Interviewer: The target is the chaperone modulatory protein CbpM from Maricaulis: MSENLTANEIIDAVAALTAERLTTYIEIGIIMPIQGEAGPLFAPVDCARLQLICELEQSHELADEALEMVMSLVDQLHSARADLQALGAAVDAQPVAVREQVLAAWRARRGG

The starting antibody Fv is: VH: QITLKESGPTLVKPTQTLTLTCTFSGFSLNTSRIAVSWIRQPPGKALEWLASIRVFDFKRYNPSLKSRLTVTKDTSKNQVVLTMTNMDPVDTATYYCARVDRYYFDYWGQGTLVTVSS VL: DIQMTQSPSSLSTSVGDRVTITCRASQDIFNRLAWYQQKPGKAPKLLIYDVSRLQSGVASRFSGSGSGTDFTFTISSLQPEDVATYFCQQSLLPISTFGQGTKLEIK

The predicted pose of the binder on its target:
């Protein structure tokens, strides 16, 4: 497992990230570090999230509140995809006759 | 196991400052995901969010009341303190403290009724 | 400022009936929506978060649905202990706001 990162370490790891912007992202709640002994600690997954945040902010000139809304939608998309994958796995675990009935019904609803 | 309890005066005169303390147990303010918020409910009316405080001393205030509100914490005592200045009879309400998990209030104190009258 | 409007304001039904309460936001709240139960003289209790996610320890007869600005809370089969006021909450920045509540009673 990768170790958690300090604020200085994650700023070094993420291009375009500054201490001031990181503080803002924590304040508006789009990054959620835990308290460490010497300050906030970040999970390795936070690097990818911060990269996306910085890219969105730079390419679209988003105000802080708009950035928060976009990241909420990203999180909802990931949750919906995870739910769909779990449903698919549950269907795949069924006997072939049941699985084919579900898939036929699903295709009929989508027109294909 | 997770509990919150509000304490402070139940009667305040107009113009006075209200100070309420939330004492909690079963969790800590040690991650940005978790906050303690103050919410009030005037008799028979909707809930109104007042303020929240998180780890690293991040605070948010209801913009319409921001000039009157201060929230602080004492992590060694598991306490959060709300101060509200210039109280008026319209501020009569039950005041709750509640734990926030990301966006929603998952545990609440029992509430304390604060009456503002002369 | 985002207004949350609930319908109906009160409701009286029988044990076993299906109960439906709606909440409308004045603008898109991007599914940042929860439902609470508040019994008389008690603090609110979180039932449903993120529109449709059931809070731990909450009975499965409670459910939520909706998107955008229109959200629905359902009790599939009303029980005597469900007498309470129910309200929605949105948590989109900059502030969290609550619906005015729906008082549910049993005939």

None of these binders has been made or tested; all structures and outcomes are predictions.

Numbering sequentially along each chain, VL Leu93 rests against target Glu68. Is the VL L93F variant predicted to bind less well than the starting design?

Designer: No, it is predicted to bind better, and it becomes the running best. The ring reaches target Ile28 and Glu65 as well as Glu68, probably filling the space more fully. VH Arg60 gains a hydrogen bond to the target's Ile28 backbone, while VL Leu92 loses contact with target Met69.

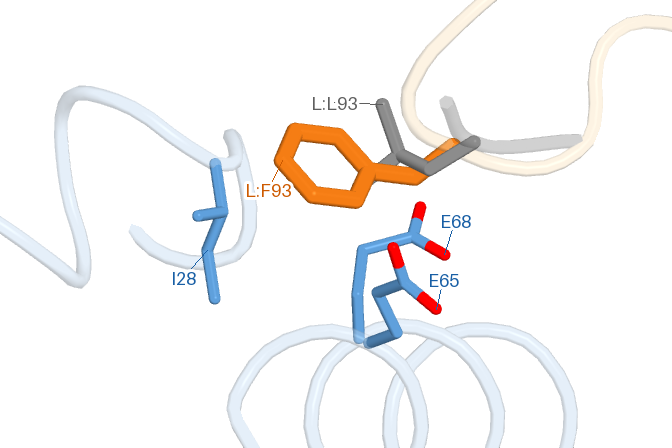
VL L93F is shown with the old side chain in gray, the new in orange, and target Ile28, Glu65 and Glu68 in blue. Only one of the repeated predictions is pictured each time, with dashes for its possible hydrogen bonds; some don't hold up in repeat predictions, and the text doesn't count them.

Interviewer: Can VL F93I, replacing that ring against target Ile28, Glu65 and Glu68, be regarded as beneficial?

Designer: No, it is predicted to be highly detrimental. No reliable bound arrangement emerges, perhaps because isoleucine is shorter and branches close to the backbone.

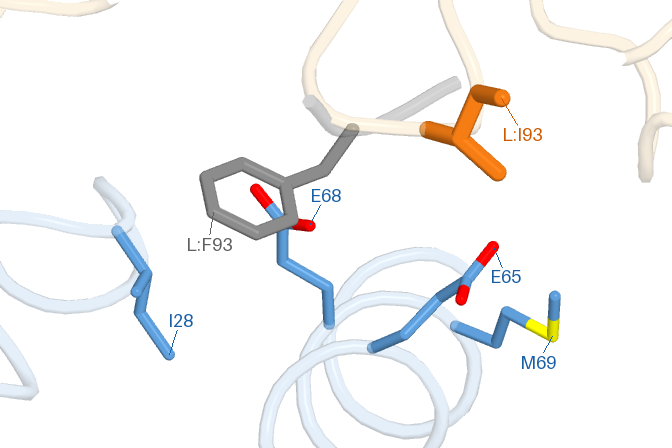
VL F93I is shown with target Ile28, Glu65, Glu68 and Met69.

Interviewer: VH Ser32 touches target Met32. VL Phe30 contacts target Met69, Leu73 and Gln76, and VL Arg53 bonds with target Ser79 and Asp83. How does VH S32W with VL F30Q and VL R53S stack up against the running best?

Designer: Far behind in predicted binding, with no dependable placement. Crowding by tryptophan, lost aromatic packing or lost charge could each contribute.

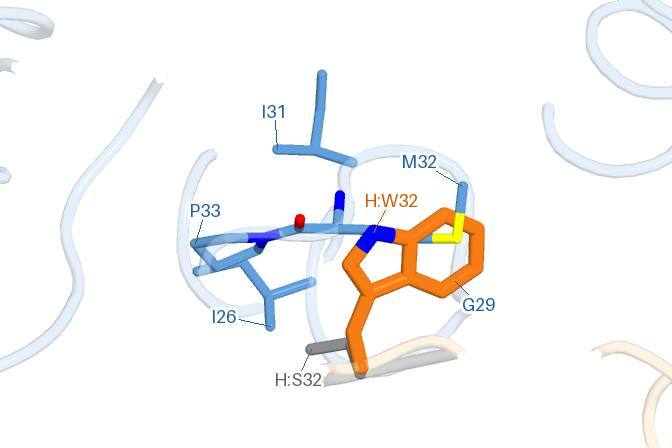
VH S32W is overlaid on the earlier design's pose, with target Ile26, Gly29, Ile31, Met32 and Pro33.

Interviewer: Take VH S32I, VH F58H and VL R32H together. The serine touches target Met32, the phenylalanine covers target Thr23, Ile26 and Glu27, and the arginine bonds with target Glu68 and Ser72. Tell me if this compromises binding.

Designer: Yes, predicted binding is severely compromised, and the complex is too uncertain to read. Histidine, mostly uncharged, probably cannot replace arginine's salt bridge to Glu68, but no substitution is isolated here.

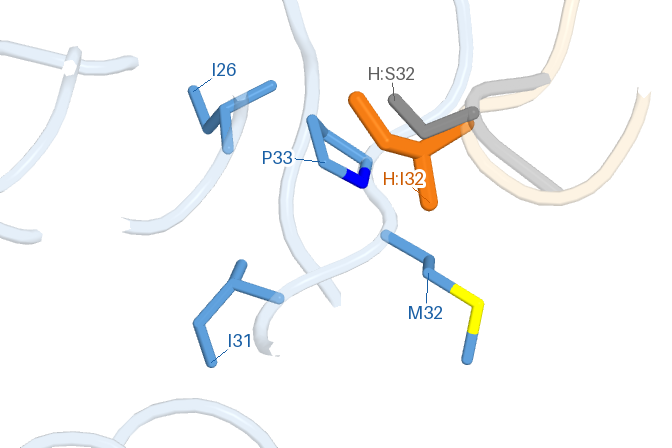
VH S32I is overlaid on the earlier design's pose, with target Ile26, Ile31, Met32 and Pro33.

Interviewer: VL Arg53 hydrogen-bonds to target Ser79 and forms a salt bridge with target Asp83. Real talk, is VL R53G bad news for binding?

Designer: Yes, modelled binding suffers greatly, and the Fv finds no clear position. Glycine has no side chain to make those bonds, which likely explains it.

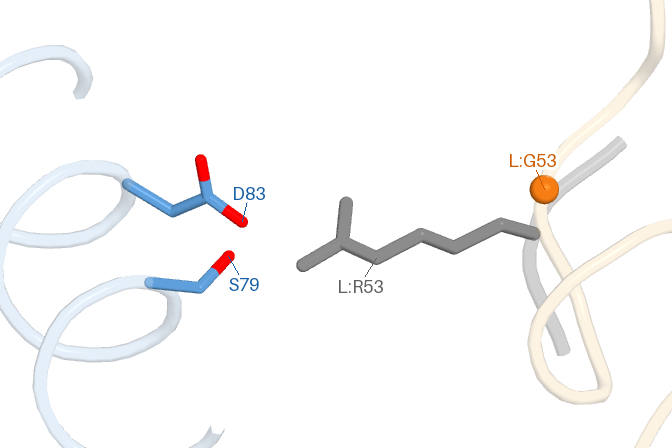
VL R53G is shown with target Ser79 and Asp83.

Interviewer: Is VL R53K, at that same contact with target Ser79 and Asp83, expected to bind less well than the running best?

Designer: Yes, much weaker binding is predicted, without a trustworthy structure. Lysine keeps the charge, so arginine's reach and its flat, hydrogen-bonding guanidinium group appear to matter.

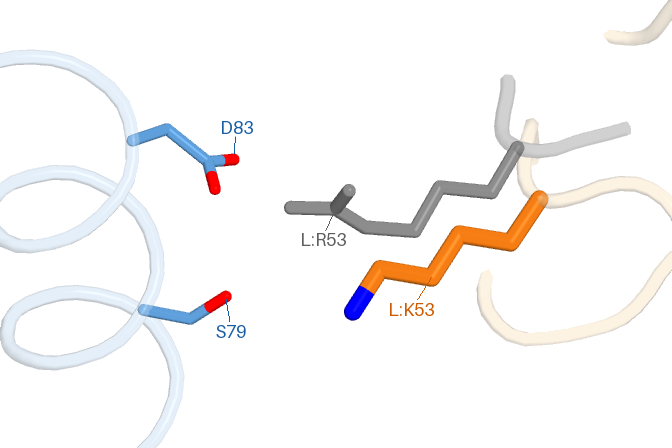
VL R53K is shown with target Ser79 and Asp83.

Interviewer: VH Asn30 pairs backbone to backbone with target Gln35. VH Phe58 lies on target Thr23, Ile26 and Glu27, and VL Phe93 on target Ile28, Glu65 and Glu68. Can combining VH N30S, VH F58Y and VL F93L be regarded as beneficial?

Designer: No, it is computed to be very detrimental, leaving no credible contacts to inspect. Restoring leucine may give up the earlier gain, but the starting design docks with that leucine, so the VH substitutions probably contribute.

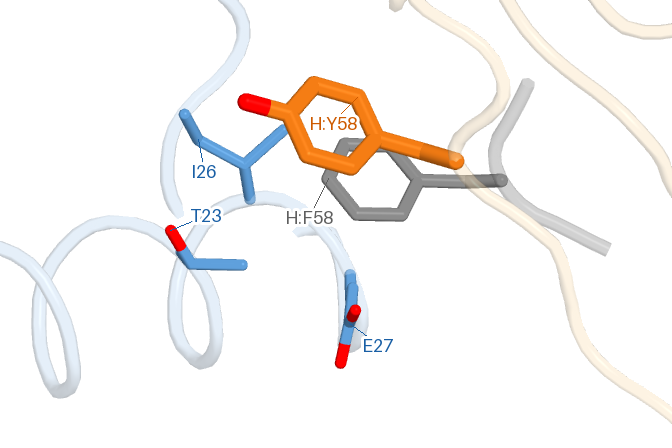
VH F58Y is shown with target Thr23, Ile26 and Glu27.

Interviewer: VL F93N puts an amide where the ring meets target Ile28, Glu65 and Glu68. How does it stack up against the running best?

Designer: Far behind, by prediction, with no settled binding mode. Small, polar asparagine seems poorly suited to covering Ile28 and the glutamates' carbon stems.

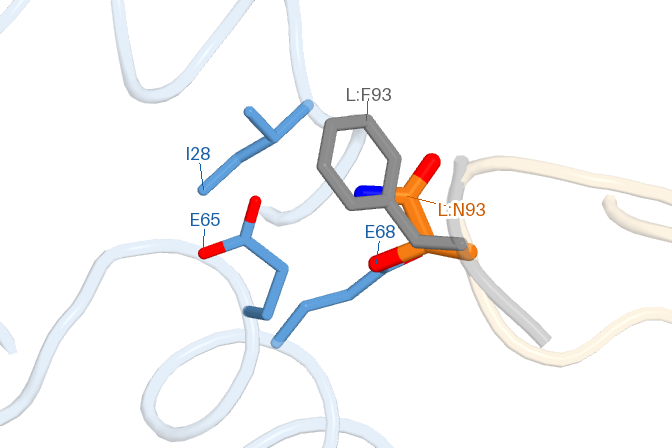
VL F93N is shown with target Ile28, Glu65 and Glu68.

Interviewer: Tell me if VL R53L, replacing the arginine bonded to target Ser79 and Asp83, compromises binding.

Designer: Yes, expected binding is badly compromised, and the docking is unresolved. Leucine offers bulk without polar bonds. Taken with glycine and lysine, this suggests the site needs both arginine's charge and its shape.

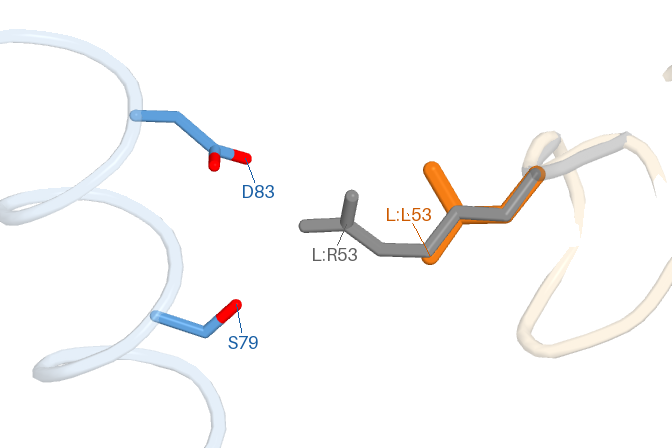
VL R53L is overlaid on the earlier design's pose, with target Ser79 and Asp83.

Interviewer: VL Ser52 and VL Ile95 have no lasting target contact, while VL Phe93 meets target Ile28, Glu65 and Glu68. Is combining VL S52Y, F93L and I95L bad news?

Designer: No, good news: predicted binding rises, and all three enter the running best. VL Tyr52 grazes target Asp83, VL Leu93 rests on target Glu68, and VL Leu95 makes no consistent contact. Hydrogen bonds from VH Arg60 to target Ile28 and VL Asn31 to target Gln76 disappear. These contacts don't explain the gain, and no single substitution can take the credit.

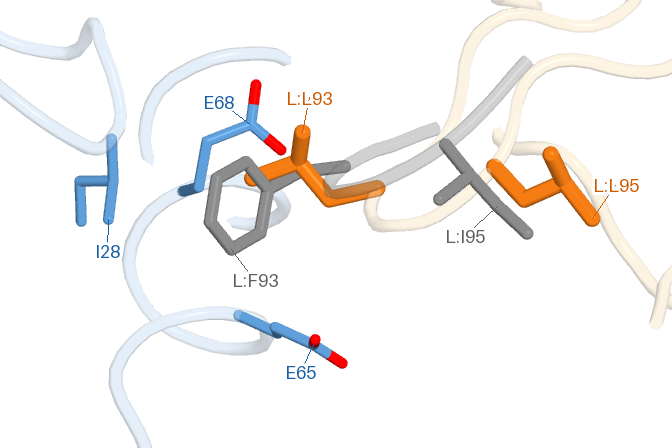
VL F93L and VL I95L are shown with target Ile28, Glu65 and Glu68.

Interviewer: VH Thr31 only brushes target Met32, Pro33 and Ile34. Is the VH T31Y variant predicted to bind less well than the running best?

Designer: No, it is expected to bind better, and the substitution is carried forward. Tyrosine lies against Met32 and Ile34. VH Ser32 gains a hydrogen bond to the target backbone at Pro33, and VH Arg54 gains bonds to it at Ile26 and Glu27. The ring plausibly covers this hydrophobic patch better and steadies its neighbors.

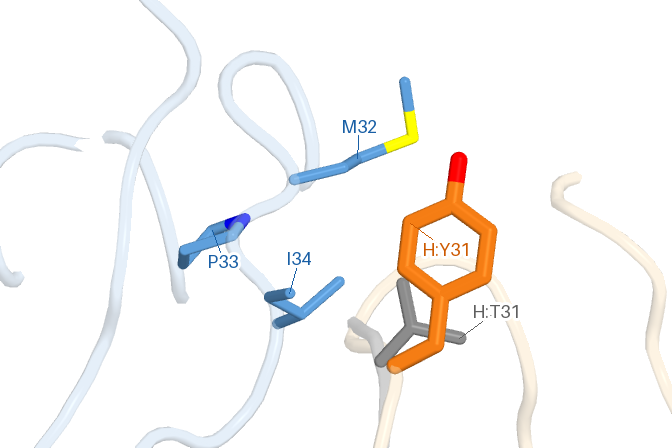
VH T31Y is shown with target Met32, Pro33 and Ile34.

Interviewer: VL Phe30 sits against target Met69 and Leu73, with its backbone hydrogen-bonded to target Gln76. Can VL F30Y be regarded as beneficial?

Designer: No, it is predicted to be about neutral, so phenylalanine stays. Tyrosine keeps those contacts, and VL Arg32 adds packing against target Ser72. The shared ring probably does the work, with the hydroxyl adding little.

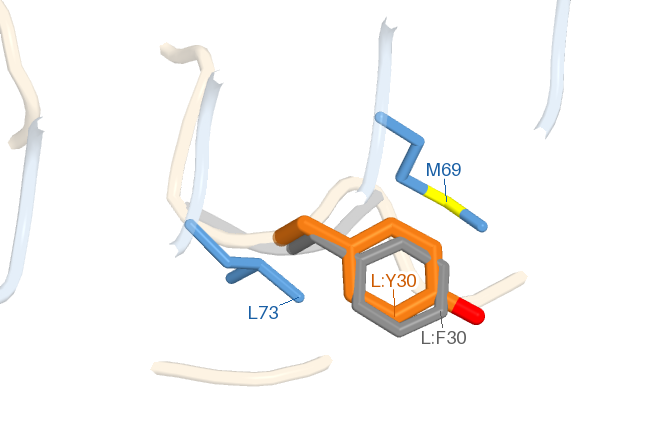
VL F30Y is shown with target Met69 and Leu73.

Interviewer: VH Asn30 bonds to the target backbone at Gln35, VH Arg54 does so at Ile26 and Glu27, and VL Arg53 pairs with target Asp83. How does VH N30M with VH R54V and VL R53K stack up?

Designer: Far behind the running best in predicted binding, with no convincing complex. The lysine is damaging alone in an earlier variant and might suffice, though valine also cannot make arginine's side-chain hydrogen bonds.

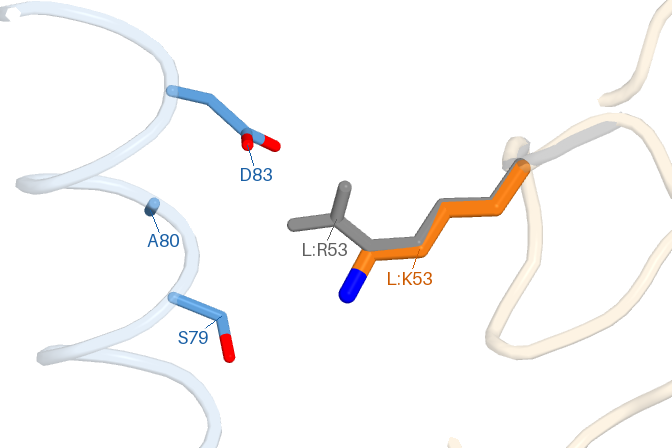
VL R53K is overlaid on the earlier design's pose, with target Ser79, Ala80 and Asp83.

Interviewer: VH Ser32 touches target Met32 and bonds to target Pro33. VH Phe58 covers target Thr23, Ile26 and Glu27, and VL Pro94 skims target Glu65. Tell me if VH S32G with VH F58Y and VL P94S compromises binding.

Designer: Yes, modelled binding is heavily compromised. Glycine keeps only the backbone pairing with Pro33, tyrosine retains the ring's contacts, and the new serine bonds to the target's Ile28 backbone. VH Arg54 loses its hydrogen bonds to the target. The losses may outweigh added packing elsewhere and VH Arg102 parting from like-charged target Arg49, but the substitutions' effects can't be separated.

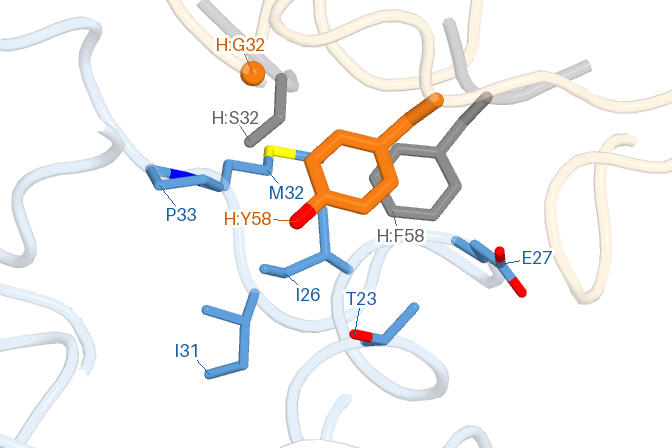
VH F58Y and VH S32G are shown with target Thr23, Ile26, Glu27, Ile31, Met32 and Pro33.

Interviewer: VH Val55 leans on target Gln35. Real talk, is VH V55Y bad news?

Designer: Yes, predicted binding suffers sharply. Tyrosine keeps that contact and adds a hydrogen bond to Gln35, but VH Tyr31 leaves target Ile34 and VH Ser32 loses its bonds to target Pro33. The bulkier side chain probably pries the neighboring loop away.

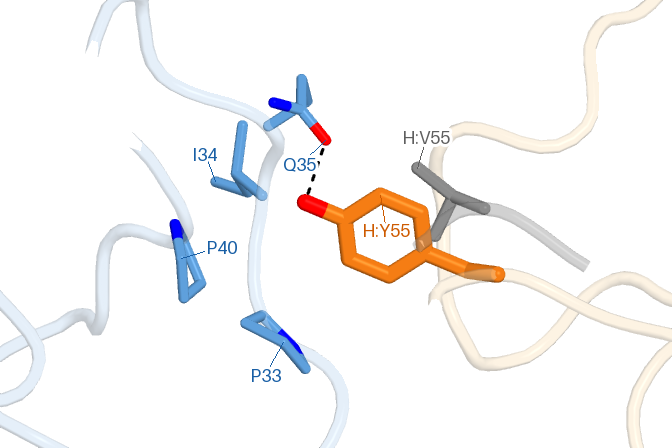
VH V55Y is shown with target Pro33, Ile34, Gln35 and Pro40.

Interviewer: Which variant ranks highest overall?

Designer: The one carrying VH T31Y, VL S52Y and VL I95L, with VL position 93 back at leucine. It is predicted to bind far better than the start, through a confidently modelled interface: VH: QITLKESGPTLVKPTQTLTLTCTFSGFSLNYSRIAVSWIRQPPGKALEWLASIRVFDFKRYNPSLKSRLTVTKDTSKNQVVLTMTNMDPVDTATYYCARVDRYYFDYWGQGTLVTVSS VL: DIQMTQSPSSLSTSVGDRVTITCRASQDIFNRLAWYQQKPGKAPKLLIYDVYRLQSGVASRFSGSGSGTDFTFTISSLQPEDVATYFCQQSLLPLSTFGQGTKLEIK

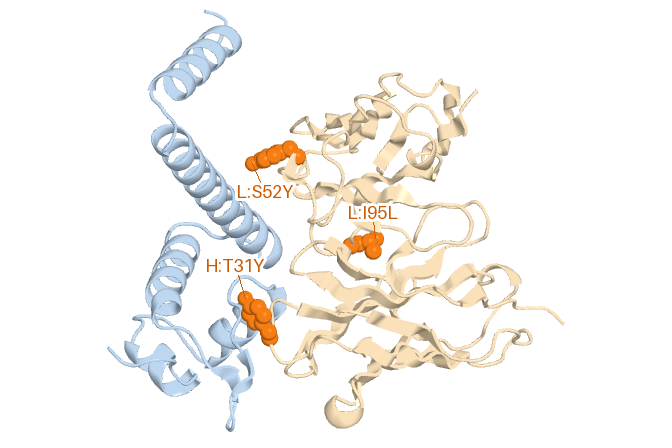
The final complex is shown with the target in pale blue, the binder in pale orange, and side chains that differ from the start as orange spheres.

Interviewer: What does this target want from a binder?

Designer: Along target Met32 to Gln35, the predictions favor an aromatic VH Tyr31, a small, hydrogen-bonding VH Ser32 and a compact VH Val55. The target helix bearing Ile26 and Glu27 takes packing from VH Phe58 and hydrogen bonds from VH Arg54. The evidence for those two and for VH Ser32 is less direct, since they change only in combinations.

On the target's helical stretch from Glu65 to Asp83, the predictions favor arginines facing the acids: VL Arg53 at Asp83 and, less certainly, VL Arg32 at Glu68. VL position 30 accepts phenylalanine or tyrosine. At VL position 93, phenylalanine beats leucine as a lone substitution, though the best design holds leucine alongside VL Tyr52 and VL Leu95.

The predictions disfavor isoleucine or asparagine at VL position 93, replacing VL Arg53 even with lysine, and tyrosine at VH position 55, where a new hydrogen bond comes with the loss of backbone pairing nearby.